Biochemist: The target is Trigger factor C-terminal domain-containing protein, from Candidatus Saccharibacteria.

Its sequence: MVEDETRTVSAGAQTASFEEPDLTGLTQDQLIDLFVNNLVEEKGQNISETEKQQIADDLKDAVMTEILMSLPDYLVNKINDSFENGTASEEMIESVVEESGIDASKIAEKVMIKFRDDYLNNKEEM

The starting nanobody, numbered sequentially rather than by an antibody scheme: EVQLVESGGGLVQPGRSLTLSCAASGFIVILYAMGWYRQAPGKQRELVALIRRSRTNYADSVKGRFTISRDNAKNSIYLQMNSLRPEDTALYYCAKGVEPDYSISDTEFVYWGQGTQVTVSS

Backbone model:
């Protein structure tokens, strides 16, 4: 007999109120913000809010850089053309990444795991 | 074709603020070190600020007053200049690093465009 009831009480449709309304468009950047916030708390946080935001921004840029460096040239050119034509947008760049077939979530996960390992070990010693 | 178009300069009173913009085309700015240079009349051009990913560095004369930033969706960089002084009067240029992933300390810049004039005067 498994205790599904307590575990599944929050299952599915009943939890949609948090996952669906304002968070349906939760971006990679927002996930990174949550990741960094939790990581700083895990380490016992002794840094300023400004410093925490800088950490999150660096991680966001590292993830974006790795994804863009993985694109084939013709898609990089498509992005460059969109900047020249004034049609670039966050959504357009996301659609190019999707068109590439690159697993952006897997790339982000690898970057974030390495970042976590480096962050938690960085202050141990040199 | 690499292009850098600076804007946002103007005449302001000391103590006021300005935001400079640099729109880039022909390359993706996040992949390169980017920077702002300035040149006052009769002076050598000097590096004011640089950015690589989220790492920044500033000339001592502007630390605490100027902030460089990047908007990846607009492929642009900005220079927020606060507490402006007459000594900040100069032609400000946007600059692009030569190669991707260069260290901020070893970056060689190639700049483009005409610059944007900032004049701080009473």

All structures and binding changes here are predictions, untested by experiment.

What does mutating the binder's isoleucine 28 to tryptophan do?

Structural biologist: Ile28, in CDR1, rests against the target's Ile79. Computed binding goes down, and the mutant has no reliable placement. The indole may be too bulky here.

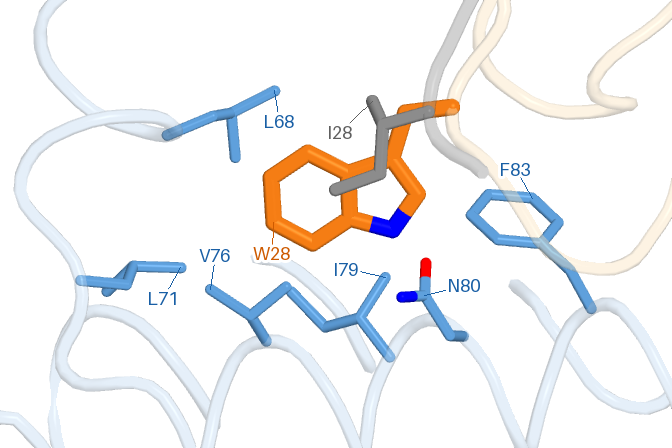
Isoleucine 28 to tryptophan, with the old side chain gray, the new orange, and target residues including Ile79 and Phe83 blue. These views use one predicted model apiece and draw its polar contacts as dashes; the text counts only contacts that most of the models share.

Biochemist: And arginine 53 to serine?

Structural biologist: This CDR2 arginine grazes the target's Asp61 and Thr65. With serine, computed binding falls and the pose is uncertain, perhaps because a positive charge is lost beside an acidic surface.

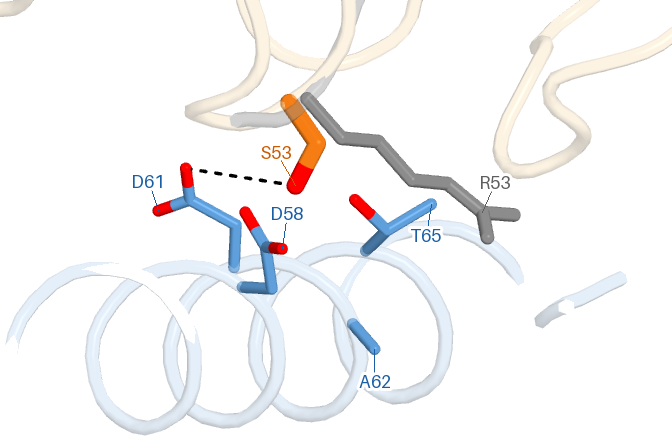
Arginine 53 to serine, near target Asp58, Asp61 and Thr65.

Biochemist: What about isoleucine 28 to methionine?

Structural biologist: Replacing the side chain that meets the target's Ile79 lowers computed binding again. No dependable pose emerges. Flexible methionine may fit less snugly than branched isoleucine.

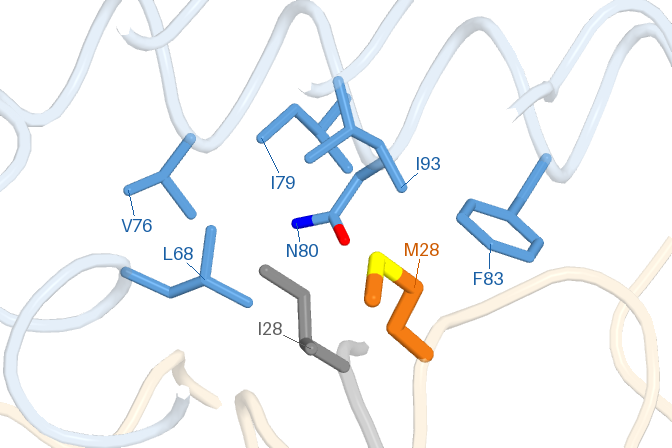
Isoleucine 28 to methionine, with target Leu68, Ile79 and Phe83.

Biochemist: Suppose we pair serine 54 to asparagine with aspartate 101 to phenylalanine?

Structural biologist: Ser54 in CDR2 touches and hydrogen-bonds to the target's Asp58, while Asp101 in CDR3 brushes its Met69. Computed binding goes down, so the start remains the working design. The placement is unclear, and neither mutation can be blamed alone.

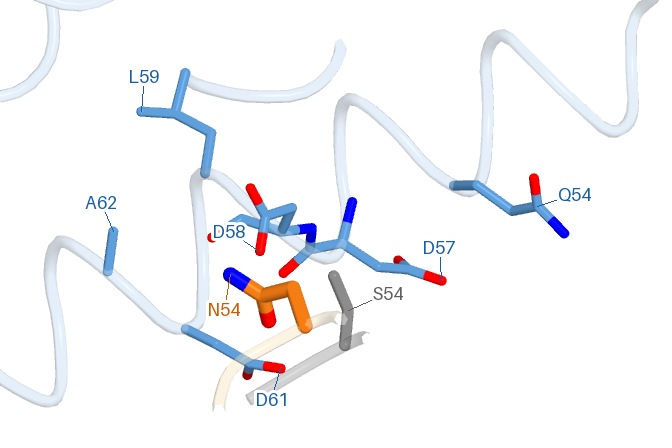
Serine 54 to asparagine, overlaid on the earlier pose near target Asp57 and Asp58.

Biochemist: How does isoleucine 30 to leucine fare?

Structural biologist: Ile30, in CDR1, lies against the target's Asp61 and Met64. Computed binding goes up, making this the working design. Leucine keeps both partners, while binder Ser54 gains a hydrogen bond to the target's Asp57 backbone and binder Arg55 a salt bridge to its Asp58. Moving the side chain's branch point may let CDR2 settle better.

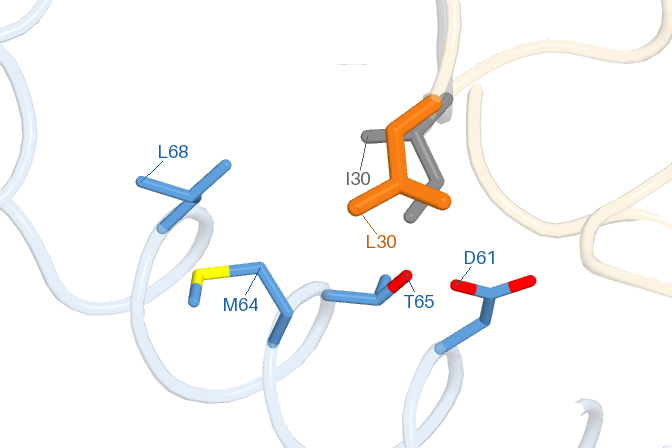
Isoleucine 30 to leucine, beside target Asp61 and Met64.

Biochemist: And leucine 30 to phenylalanine?

Structural biologist: Leucine contacts the target's Asp61 and Met64, and replacing it sends computed binding sharply down. The mutant finds no convincing pose, suggesting too little room for a ring.

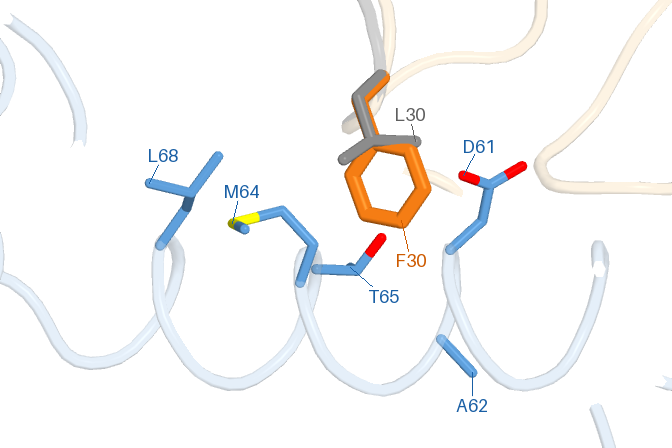
Leucine 30 to phenylalanine, overlaid on the earlier pose near target Asp61 and Met64.

Biochemist: What happens with arginine 53 to asparagine?

Structural biologist: In the working design, Arg53 leans on the target's Asp61 and Ala62. Computed binding drops. Asparagine only skims the target's Asp61 and Thr65, probably lacking the reach and charge this patch favors.

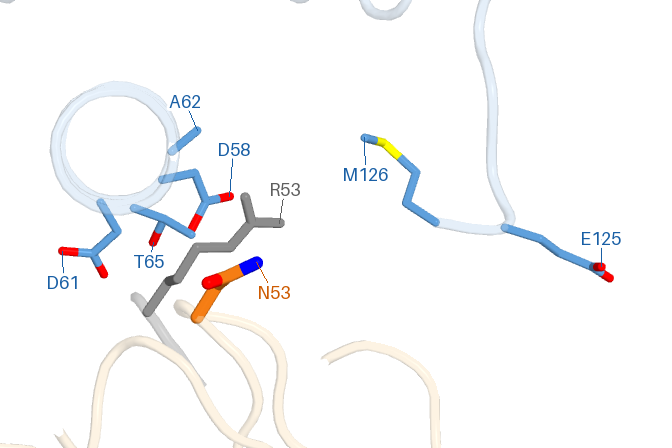
Arginine 53 to asparagine, with target Asp61, Ala62 and Thr65.

Biochemist: What about isoleucine 104 to proline?

Structural biologist: Ile104, in CDR3, has no lasting contact with the target. Computed binding rises, and the working design now carries Leu30 and Pro104. Proline makes no consistent contact either, and the binder's framework Ser25 loses touch with the target's Glu84. The contacts don't explain the gain, though proline might stiffen the loop.

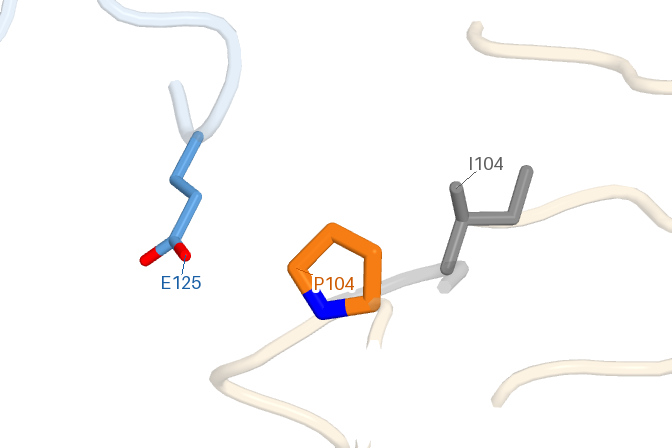
Isoleucine 104 to proline, with the old binder overlaid on the new pose and target Glu125 shown.

Biochemist: And arginine 53 to tyrosine?

Structural biologist: Arg53 now contacts the target's Asp58, Asp61, Ala62 and Met126, forming a salt bridge to Asp58 and a hydrogen bond to the Met126 backbone. Computed binding falls steeply, with no trustworthy placement. A neutral ring cannot replace that salt bridge and may also crowd the helix.

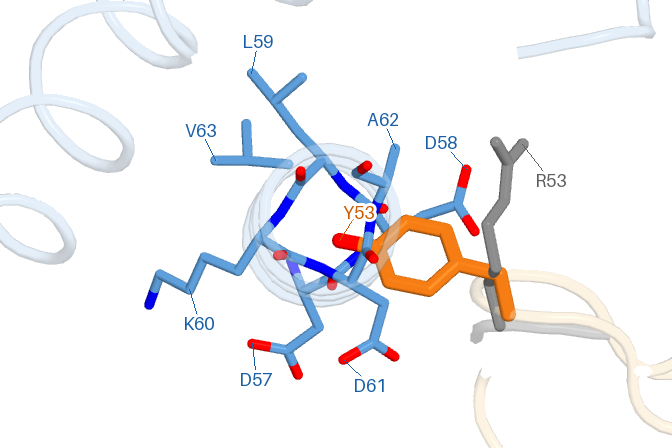
Arginine 53 to tyrosine, overlaid on the earlier pose near target Asp58, Asp61 and Ala62.

Biochemist: How about isoleucine 28 to tyrosine?

Structural biologist: Here Ile28 sits against the target's Ile79 and Phe83. Computed binding goes down. Tyrosine keeps both, adds the target's Leu68 and Ile93, and hydrogen-bonds through its backbone to target Asn80. But the binder shifts: its Leu31 leaves target Met69, its Arg55 leaves target Met126, and its Arg53 loses the salt bridge to target Asp58. Extra local packing apparently costs more elsewhere.

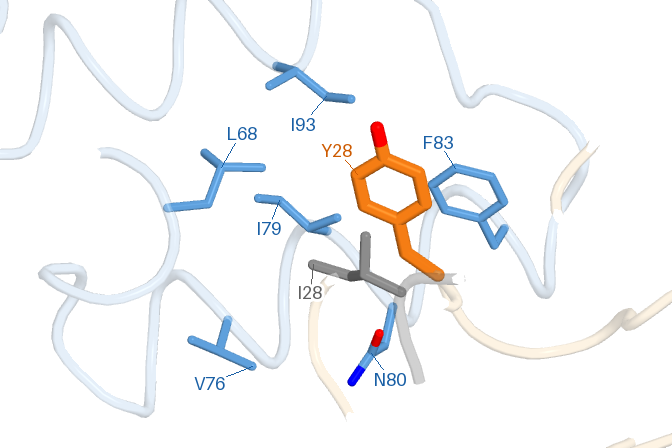
Isoleucine 28 to tyrosine, among target Leu68, Ile79, Asn80, Phe83 and Ile93.

Biochemist: What does arginine 55 to aspartate do?

Structural biologist: Arg55, in CDR2, forms a salt bridge with the target's Asp58, touches its Met126 and hydrogen-bonds to its Glu124 backbone. Computed binding plunges, and the pose is unresolved. The acidic neighbors probably repel the new negative charge.

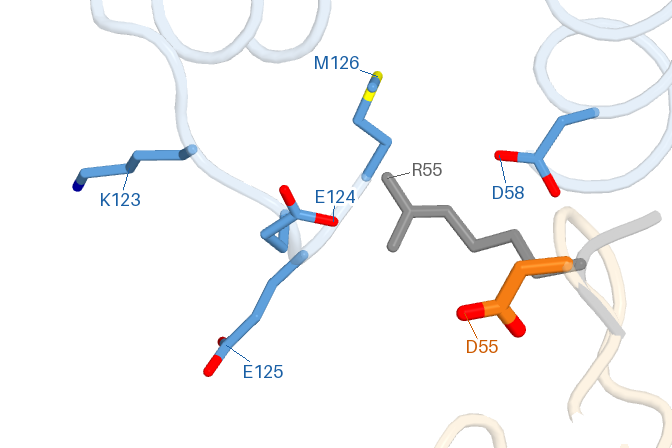
Arginine 55 to aspartate, overlaid on the earlier pose near target Asp58, Glu124 and Met126.

Biochemist: And arginine 53 to asparagine together with serine 103 to lysine?

Structural biologist: Arg53 has its salt bridge to the target's Asp58 and contacts with Asp61, Ala62 and Met126, while Ser103 in CDR3 just reaches the target's Glu125. Computed binding goes far down, leaving no reliable pose. Losing arginine probably contributes, but asparagine alone appears only in an earlier working design, so lysine's share is unclear.

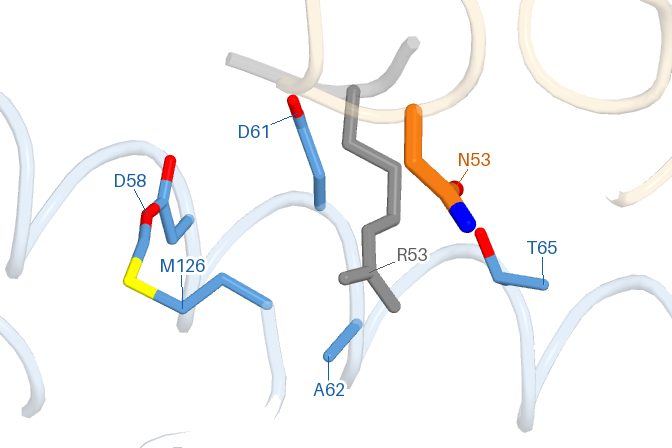
Arginine 53 to asparagine, with target Asp58, Asp61 and Met126.

Biochemist: What about leucine 31 to tryptophan?

Structural biologist: Leu31, in CDR1, nestles against the target's Thr65, Leu68 and Met69. There is a large drop in computed binding, and the mutant cannot be placed with confidence. Tryptophan is likely too big to lie against this helix.

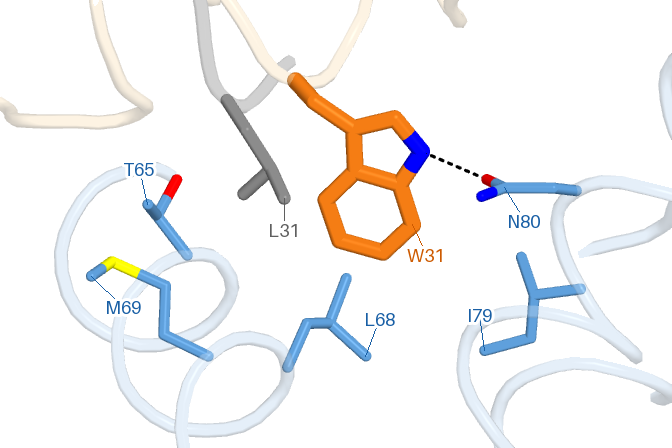
Leucine 31 to tryptophan, beside target Thr65, Leu68 and Met69.

Biochemist: And leucine 30 to isoleucine, with Pro104 present?

Structural biologist: Leu30 still meets the target's Asp61 and Met64. Reverting it takes computed binding down sharply. Isoleucine keeps those partners, binder Ser25 regains target Glu84, and binder Arg55 gains a salt bridge to target Glu125. However, the binder's Ser54 backbone loses its hydrogen bond to target Asp58. This again suggests that the shape at position 30 affects how CDR2 sits.

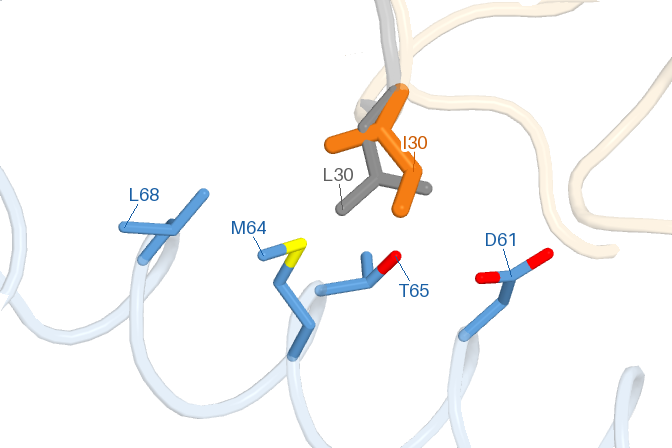
Leucine 30 to isoleucine, near target Asp61 and Met64.

Biochemist: How about glycine 26 to asparagine with serine 54 to alanine?

Structural biologist: Gly26, in CDR1, lightly touches the target's Asn80 and Glu84. Ser54 lies against the target's Asp57 and Asp58, hydrogen-bonding to the Asp57 backbone, to Asp61 and, through its own backbone, to Asp58. Computed binding goes up, and both mutations are kept. Asn26 only grazes target Asn80. Ala54 retains the packing and its backbone bond to target Asp58, but loses the other two hydrogen bonds. The hydroxyl seems dispensable here, though neither mutation can be credited alone.

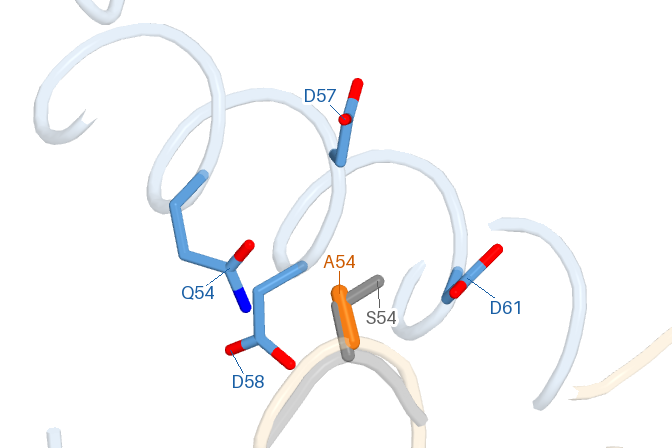
Serine 54 to alanine, with target Asp57, Asp58 and Asp61.

Biochemist: Which design comes out best overall?

Structural biologist: The one combining glycine 26 to asparagine, isoleucine 30 to leucine, serine 54 to alanine and isoleucine 104 to proline. Its computed binding is far above the start's, and its interface is confidently predicted.

Its sequence: EVQLVESGGGLVQPGRSLTLSCAASNFIVLLYAMGWYRQAPGKQRELVALIRRARTNYADSVKGRFTISRDNAKNSIYLQMNSLRPEDTALYYCAKGVEPDYSPSDTEFVYWGQGTQVTVSS

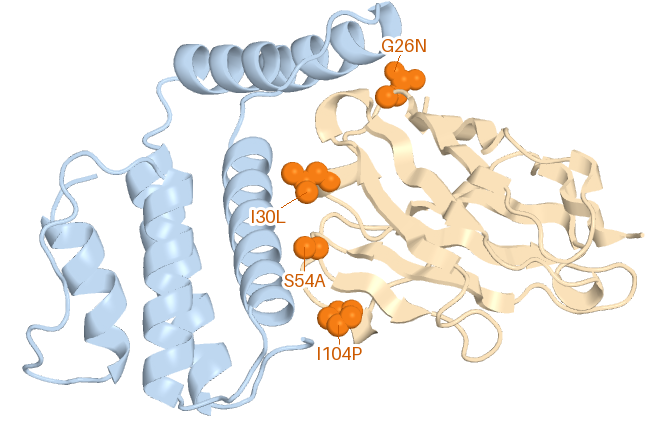
The final complex, with the target pale blue, the binder pale orange and side chains that differ from the start as orange spheres.

Biochemist: So what does this target want from a binder?

Structural biologist: The predictions favor medium-sized, branched hydrophobic side chains in CDR1, set against the target's helices. Ile28 meets the target's Leu68 and Ile79, Leu30 its Asp61 and Met64, and Leu31 its Thr65, Leu68 and Met69.

They also favor positive charge facing the acidic patch. Binder Arg53 and Arg55 pair with target Asp58, with a small residue between them at 54. Binder Arg52 pairs with target Glu125 and framework Arg70 with target Asp61, while binder Asn75 and Pro100 touch target Phe83 and Met69 respectively, although no mutant probes those four positions. Proline is favored at binder position 104 without any stable contact.

On the binder, the predictions argue against aromatic rings at 28, 30 and 31, methionine at 28, isoleucine at 30, neutral replacements for Arg53 and a negative charge at 55. They favor a fit that seats CDR1 and CDR2 together over extra contacts at a single position.